Mutating an antibody Fv against a bacterial antibiotic biosynthesis monooxygenase

The target monooxygenase: MTIVAIFEAVAGREDELAAALAALVAPTRAEDGCLDYDLHRDLERPGRFLFYENWTTRAAWNAHMESPHLRRHRETSPPLVARAEILQMEPTEGPD

The starting Fv: VH: EVQLVQSGAEVKKPGASVKVSCKASGYTFRDPYAYWVRQAPGQGLEWIGEILILTGITNFNEKFKSRATLTVDTSTSTAYLELSSLRSEDTAVYYCARGDFRQYWGQGTLVTVSS VL: DIQMTQSPSSLSASVGDRVTITCKASQNIKSWLAWFQQKPGKAPKGLIYSASKLQSGVPSRFSGSGSGTDFTLTISSLQPEDFATYYCQQDWSLPLTFGQGTKVEIK

Computed backbone of the complex, before any changes:
């Protein structure tokens, strides 16, 4: 199961959002069922960030959404985020 | 090599304040939090709080929230804990920790509160 | 708050022994548990995170297991440098809380 999560920072708070999102990386990669959890910054719009995520099951991703680090994120990051979008995806041609 | 170097031991009277520093060697840790923990003599470890560097966002153990202040000077890579209204039960070694899952700790700062 | 209870409070062991320390949480913490080692007069250092994963540079004789409420730290063959106090810590919910510690001493 693939997740693409896109975040746009409030103007002037791009580096603060980068730090807040970076805080999610190590603890998420330690979760059961996390295959990939990669944070990217858009080269043309440096206030835009993307997580590329792969999970073994939807249940693993649902557990991630209730994790301690996501709970902290929801408490602290809203003032930094102008826009967020989560794409829930599956392979169209299958993995190799 | 990761190093967290803390300020030296302090002796304080009840009612005073103390400010402990924690300087990180090198460049930025991947985990952007700095954590503070204390250990009273012969006792276990007690979490005081944490600060998300750059944002200044903090989370505290409620026990300390009214008396503790966490700050960071990013120009010197130094985190600070200030604890006010000291009591004898605040006598402890104060540690800073950094890194993924608090992997790295400073050497500790003994704060002694005596009348 | 989530209370963490370690067993035993202390133990005596010889070099080469297999040592097992347990940690029990007052609530389900899934796998959000870390282990720390503290030698006398020194700061703690991280050993295990997420119940079973070794921190970088930690020798393979250390292992962690468990989930939910019951967790175990195992040292498969105790070395002289392993005589220390070991703490578990939950990272499921704030405030972060530690077990009371387990002191591993020379027999």
């Amino acid at each position: 199961m693939t997740i693409v999560a896109i975040f746009e920072a409030v103007a002037g708070r791009e580096d603060e959002l980068a730090a807040a999102l970076a805080a999610l990386v190590a603890p998420t990669r330690a979760e059961d069922g996390c295959l990939d959890y990669d944070l990217h910054r858009d080269l043309e719009r440096p206030g835009r960030f993307l997580f590329y995520e792969n999970w073994t099951t939807r249940a693993a991703w649902n557990a991630h959404m209730e994790s301690p680090h996501l709970r902290r994120h929801r408490e602290t990051s809203p003032p930094l985020v102008a826009r967020a979008e989560i794409l829930q995806m599956e392979p169209t041609e299958g993995p190799d | 090599e990761v190093q967290l170097v803390q300020s030296g031991a302090e002796v304080k009277k009840p009612g005073a304040s103390v400010k402990v520093s924690c300087k990180a060697s090198g460049y930025t840790f991947r985990d952007p939090y700095a954590y503070w923990v204390r250990q009273a003599p012969g006792q276990g470890l007690e979490w005081i709080g944490e600060i998300l560097i750059l944002t200044g966002i903090t989370n505290f153990n409620e026990k300390f929230k009214s008396r503790a202040t966490l700050t960071v000077d990013t120009s010197t890579s130094t985190a600070y804990l200030e604890l006010s209204s000291l009591r004898s039960e605040d006598t402890a070694v104060y540690y800073c920790a950094r890194g993924d899952f608090r992997q790295y700790w400073g050497q500790g700062t003994l704060v002694t509160v005596s009348s | 708050d989530i209370q963490m209870t370690q067993s035993p409070s202390s133990l005596s062991a010889s070099v080469g022994d297999r040592v097992t320390i347990t940690c029990k949480a007052s609530q389900n913490i899934k796998s959000w548990l870390a282990w720390f080692q503290q030698k006398p007069g020194k700061a703690p250092k991280g050993l295990i995170y997420s119940a079973s994963k070794l921190q970088s540079g930690v020798p393979s004789r250390f292992s962690g297991s468990g989930s939910g409420t019951d967790f175990t730290l195992t040292i498969s063959s105790l070395q002289p440098e392993d005589f220390a106090t070991y703490y578990c810590q939950q990272d499921w919910s704030l405030p972060l809380t530690f077990g009371q510690g387990t002191k591993v001493e020379i027999k």

The site is mostly helical. One stretch, from Glu16 to Ala30, is rich in alanine and includes Pro27, while another carries Pro68, Arg71, Arg72 and Thr76. Antibody residues are marked HC (heavy chain) or LC (light chain), unmarked residues belong to the target, and numbering is sequential along each chain. All structures and binding effects here are inferred by computation, not measured.

At the start, the HC loops cover much of the alanine-rich stretch, and HC Glu50 forms a salt bridge with Arg72. LC Trp32 and LC Trp92 lie against the region around Pro68. Each candidate is made from the current lead and compared with it.

1. The first candidate has phenylalanine in place of HC Asp100 and proline in place of LC Ser93. Computed binding drops sharply. In the starting Fv, HC Asp100 in CDR-H3 rests against Ala26, and LC Ser93 in CDR-L3 grazes Arg71. The candidate cannot be placed reliably on the target, so added bulk and a stiffened loop are only possible explanations.

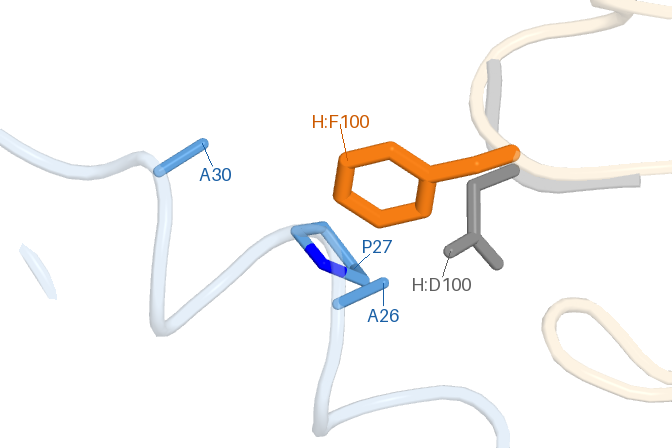
Phenylalanine (orange) in place of HC Asp100 (gray), overlaid on the earlier pose, with target Ala26, Pro27 and Ala30 in blue. Here and below, any dashes link polar atoms that lie close in one sampled model; the discussion ignores those that don't recur across predictions.

2. Next come aspartate in place of HC Leu52, valine in place of HC Leu54 and tyrosine in place of LC Trp92. The calculation strongly disfavors the set. The original CDR-H2 leucines cover Ala20 and Ala19, while LC Trp92 contacts Pro68 and Arg71. No trustworthy pose emerges. A charge beside alanine could be costly, but its effect is not isolated.

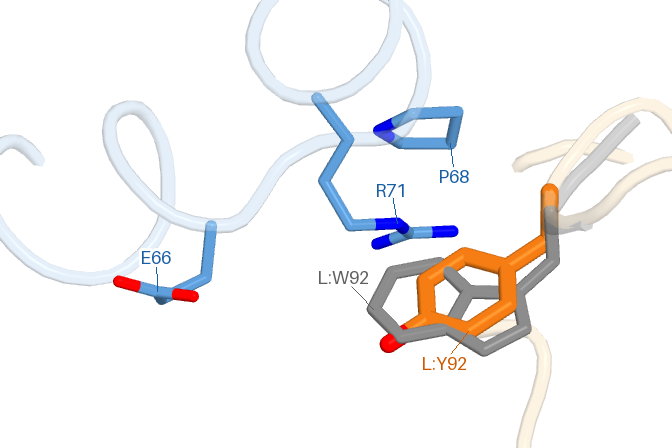
Tyrosine in place of LC Trp92, overlaid on the earlier pose, with Glu66, Pro68 and Arg71.

3. With leucine in place of HC Asn59 and serine in place of LC Asp91, the modelled interaction gets stronger, and this becomes the current lead. The asparagine in CDR-H2 hardly reaches Arg72, whereas leucine sits against Arg72 and Thr76. LC position 91 only brushes Pro68 either way. Nonpolar contact with the arginine's carbon chain and the threonine's methyl group may explain the gain, although either mutation could contribute.

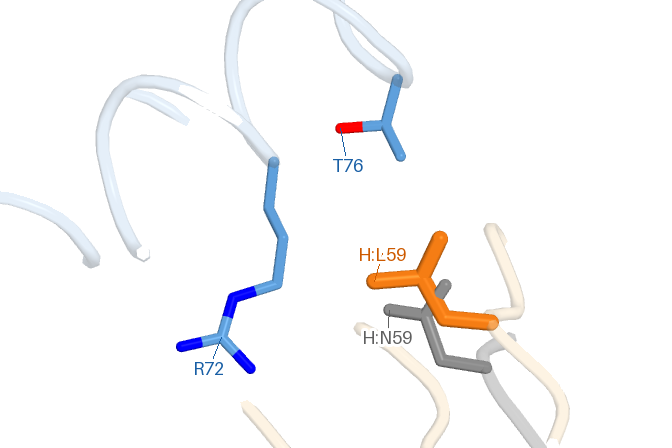
Leucine in place of HC Asn59, with Arg72 and Thr76.

4. Glutamine in place of LC Ser91 is favored by the calculation and carried forward. Both side chains make only marginal contact with Pro68, so the direct contacts do not explain the result. Elsewhere, LC Lys53 gains a salt bridge with Asp32, which could reflect a small adjustment in how the light chain sits.

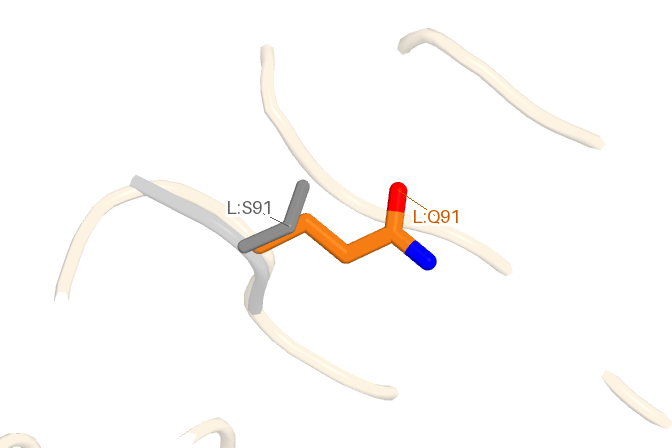
Glutamine in place of LC Ser91, with no target residue near enough to draw.

5. This candidate puts valine in place of HC Phe101, and the modelled interaction gets much weaker. In the current lead, this CDR-H3 ring lies across Ala26 and Ala30, but valine scarcely reaches Ala30. HC Leu52 also loses Ala20, and LC Trp32 loses Glu31. Alanines project very little, so the binder probably needs a large side chain to close the gap.

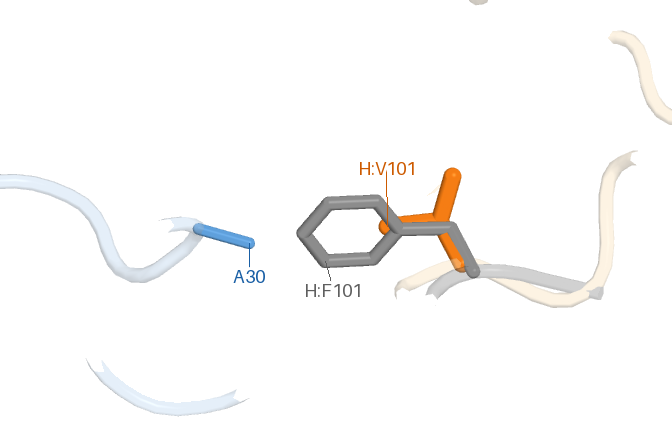
Valine in place of HC Phe101 near Ala30, with the old binder overlaid on the new pose.

6. Valine in place of HC Leu54, serine in place of HC Thr55 and aspartate in place of LC Gln91 together send computed binding far down. The valine contacts Glu16 and Ala19, the serine loosens the contact with Glu16, and the aspartate forms a salt bridge with Arg72. Meanwhile, HC Phe101 loses Ala30 and LC Lys53 loses Asp32. The new ion pair may not repay those losses and the cost of stripping water from a carboxylate.

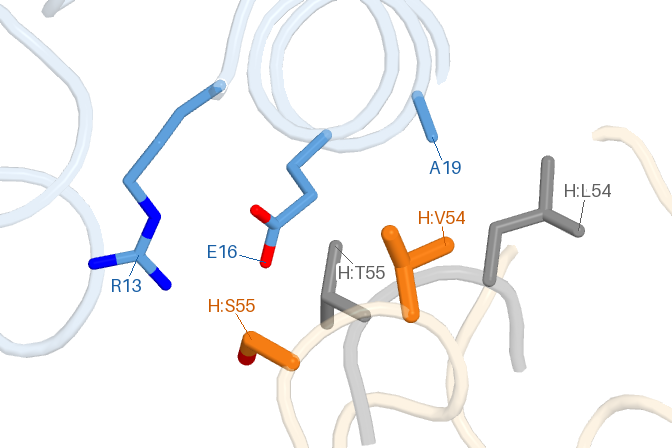
Valine in place of HC Leu54 and serine in place of HC Thr55, with Arg13, Glu16 and Ala19.

7. Here the mutations are phenylalanine in place of HC Leu52 and glycine in place of LC Ser50. Computed binding goes up, and both are kept. The ring retains Ala20 and also reaches Thr76, Ser77 and Leu80, spanning both sides of the site. HC Tyr33 gains a hydrogen bond to Thr76, and HC Tyr35 gains one to Arg72. The glycine in CDR-L2 gives up a faint contact with Ala30, making phenylalanine the likelier contributor.

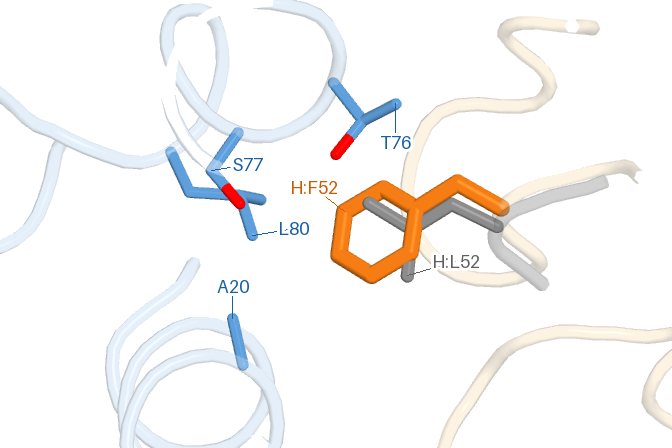
Phenylalanine in place of HC Leu52, with Ala20, Thr76, Ser77 and Leu80, and the old binder overlaid on the new pose.

8. Tryptophan in place of HC Tyr33 comes with serine in place of HC Thr55 and valine in place of LC Gly50. The calculation favors this candidate, which becomes the current lead. Tryptophan in CDR-H1 keeps the tyrosine's packing against Arg72 and Thr76 without its hydrogen bonds, so a broader ring may compensate. HC Thr55, by now against Thr76, Pro79 and Leu80, gives way to a serine that skims Arg13 and Glu16. The valine just reaches Ala30, and HC Phe52 picks up Glu16. The individual contributions cannot be separated.

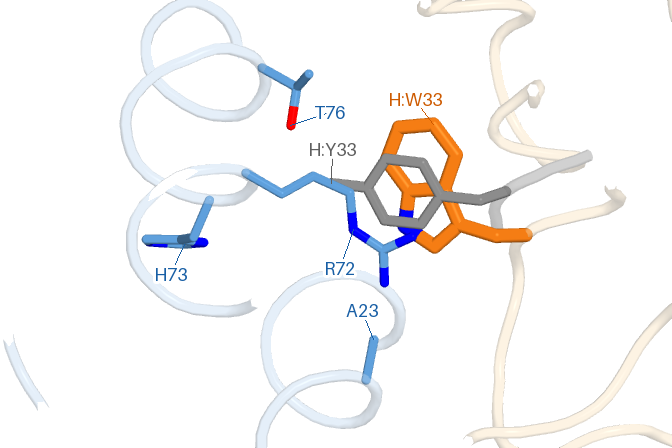
Tryptophan in place of HC Tyr33, with Ala23, Arg72, His73 and Thr76.

9. With methionine in place of HC Arg30 and leucine in place of HC Phe101, computed binding goes down. The arginine's contact with Val25 and the ring's contacts with Ala26 and Pro27 disappear, and neither replacement engages the target consistently. CDR-H2 also loses packing at Glu16 and Ala19. Alongside candidate 5, this suggests that hydrophobicity alone is not enough at HC position 101.

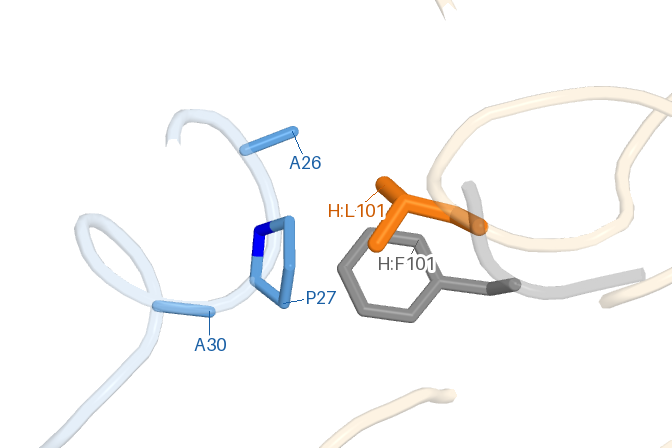
Leucine in place of HC Phe101, with Ala26, Pro27 and Ala30.

10. Serine in place of HC Arg30 and aspartate in place of HC Ser55 leave the modelled interaction essentially unchanged, so the current lead stays. Serine removes a positive charge near Arg29 but gives up Val25. Aspartate forms a salt bridge with Arg13 but sits near the negative Glu16, which HC Phe52 no longer contacts. The gains and costs plausibly cancel.

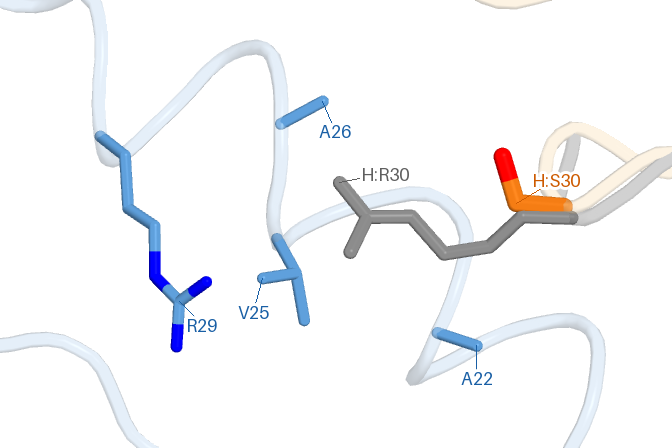
Serine in place of HC Arg30, with Ala22, Val25, Ala26 and Arg29.

11. Valine in place of HC Asp31, paired with tyrosine in place of HC Leu54, is disfavored by the calculation. In the current lead, the CDR-H1 aspartate forms a salt bridge with Arg72, while valine finds no lasting partner. Tyrosine keeps Ala19 but lacks the leucine's contact with Glu16. Either loss could account for the decline.

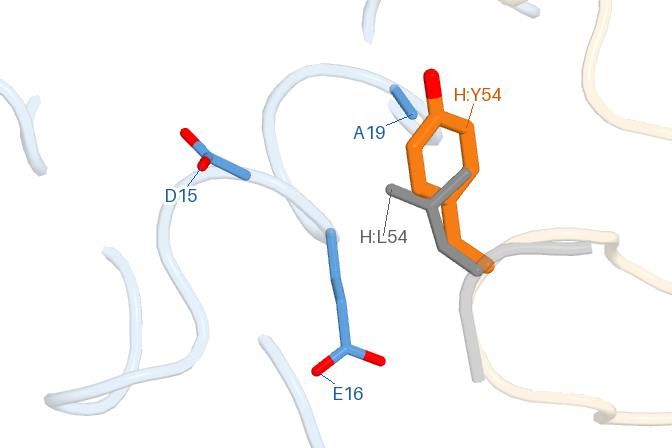
Tyrosine in place of HC Leu54, with Asp15, Glu16 and Ala19.

12. This candidate carries tyrosine in place of HC Glu50 and valine in place of HC Ser55. Computed binding falls steeply, and there is no dependable pose to inspect. The glutamate pairs with Arg72, whereas the serine only skims Arg13 and Glu16. Trading that salt bridge for a bulky neutral ring is the more plausible cause, though it is not tested alone.

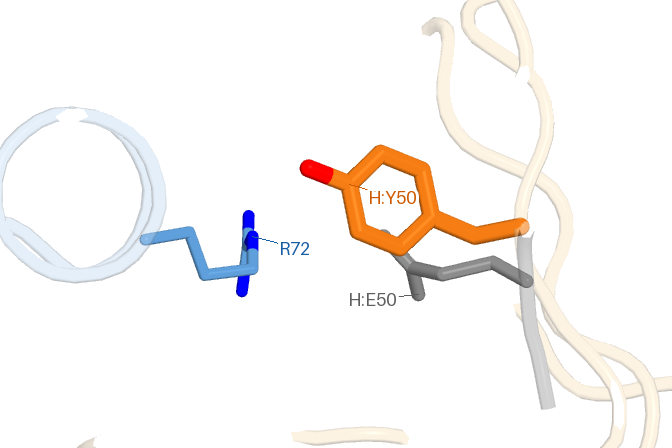
Tyrosine in place of HC Glu50, with Arg72.

13. Asparagine in place of HC Ile57 makes little difference to computed binding and is not adopted. Both side chains lie against Thr76, and the amide adds a hydrogen bond to its backbone. That bond may simply offset the lost nonpolar surface and the amide's bonds to water.

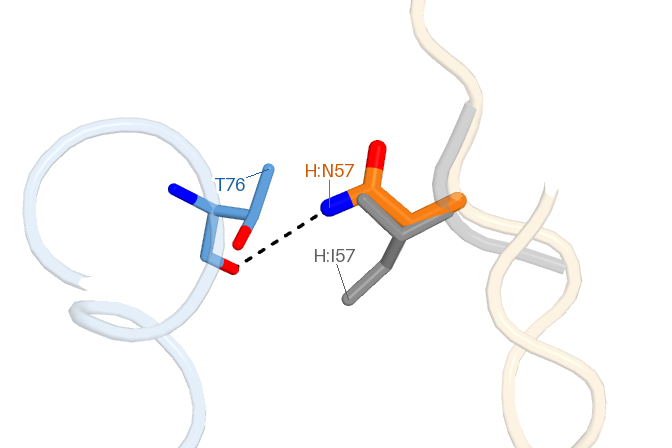
Asparagine in place of HC Ile57, with Thr76.

14. With serine in place of HC Trp33, the modelled interaction becomes far weaker. The packing against Arg72 and Thr76 vanishes, and serine makes no stable contact. Arg72 also loses its hydrogen bond with HC Tyr35 and its salt bridge with HC Glu50. This lone mutation suggests that the ring both covers the helix and holds the arginine among its polar partners.

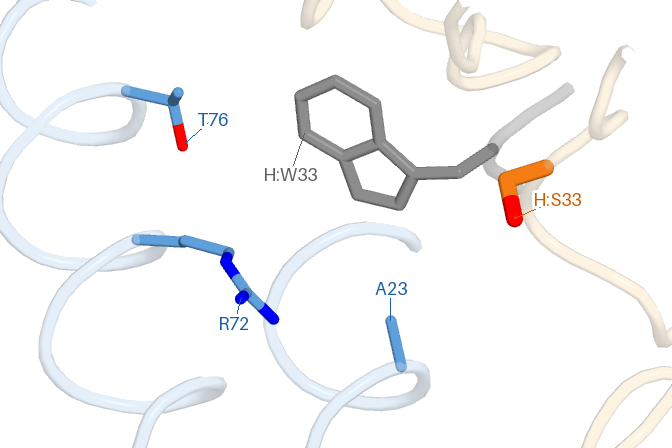
Serine in place of HC Trp33, with Ala23, Arg72 and Thr76.

15. Glycine in place of HC Asp31 and glutamate in place of LC Ser93 lower computed binding. Glycine forfeits the salt bridge with Arg72, and the glutamate, despite its complementary charge, only grazes Arg71 as serine does. Candidate 11 also removes HC Asp31, which supports a role for the aspartate, though each candidate carries a second mutation.

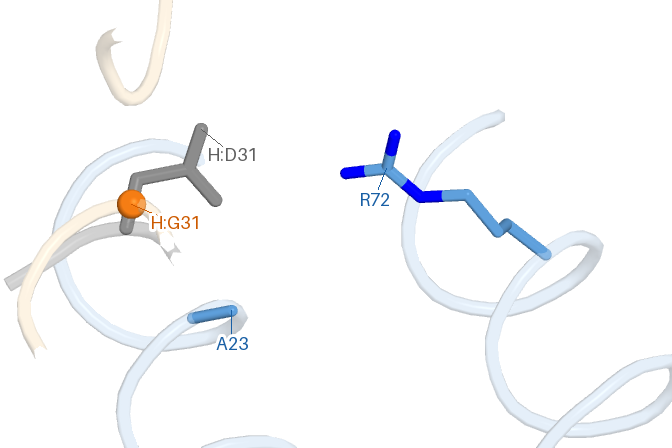
Glycine in place of HC Asp31, with Ala23 and Arg72.

16. Phenylalanine in place of HC Tyr35 is combined with arginine in place of LC Ser93. The calculation shows no clear preference, and the current lead stands. Removing the hydroxyl costs a hydrogen bond to Arg72. The new arginine lies against Arg71 despite their like charges, while LC Trp92 gains Glu66 but loses its backbone hydrogen bond to Arg71. Added packing may balance the polar losses.

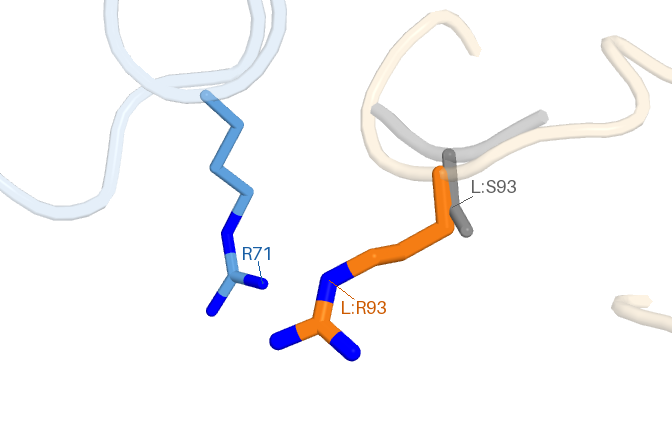
Arginine in place of LC Ser93, with Arg71.

The best design overall is candidate 8: VH: EVQLVQSGAEVKKPGASVKVSCKASGYTFRDPWAYWVRQAPGQGLEWIGEIFILSGITLFNEKFKSRATLTVDTSTSTAYLELSSLRSEDTAVYYCARGDFRQYWGQGTLVTVSS VL: DIQMTQSPSSLSASVGDRVTITCKASQNIKSWLAWFQQKPGKAPKGLIYVASKLQSGVPSRFSGSGSGTDFTLTISSLQPEDFATYYCQQQWSLPLTFGQGTKVEIK

It differs from the start by HC Trp33, HC Phe52, HC Ser55, HC Leu59, LC Val50 and LC Gln91. Its predicted binding is far stronger than that of the starting Fv, and its interface is modelled with confidence.

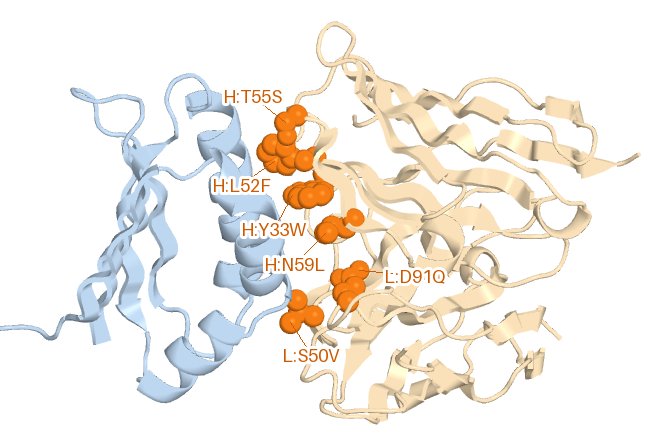
The whole final complex, with the target pale blue, the binder pale orange and side chains that differ from the start as orange spheres.

The predictions favor a binder that surrounds Arg72 with both charge and packing. That means acidic side chains at HC positions 50 and 31, a large aromatic at HC position 33, and probably leucine at HC position 59, with the last two also covering Thr76. Along the alanine-rich stretch, they favor phenylalanine at HC positions 52 and 101, with HC Leu54 against Glu16 and Ala19. On the light chain, glutamine is preferred to serine at position 91, and LC Trp32 and LC Trp92 cover the Pro68 region, although neither tryptophan is tested alone.

There appears to be more freedom at HC position 57 and, judging from combined mutations, at HC positions 30, 35 and 55. The calculations argue against replacing the rings at HC positions 33 and 101 with smaller nonaromatic side chains, and against removing the HC acids that pair with Arg72. They also give little reason to add a salt bridge or hydrogen bond at the expense of existing packing.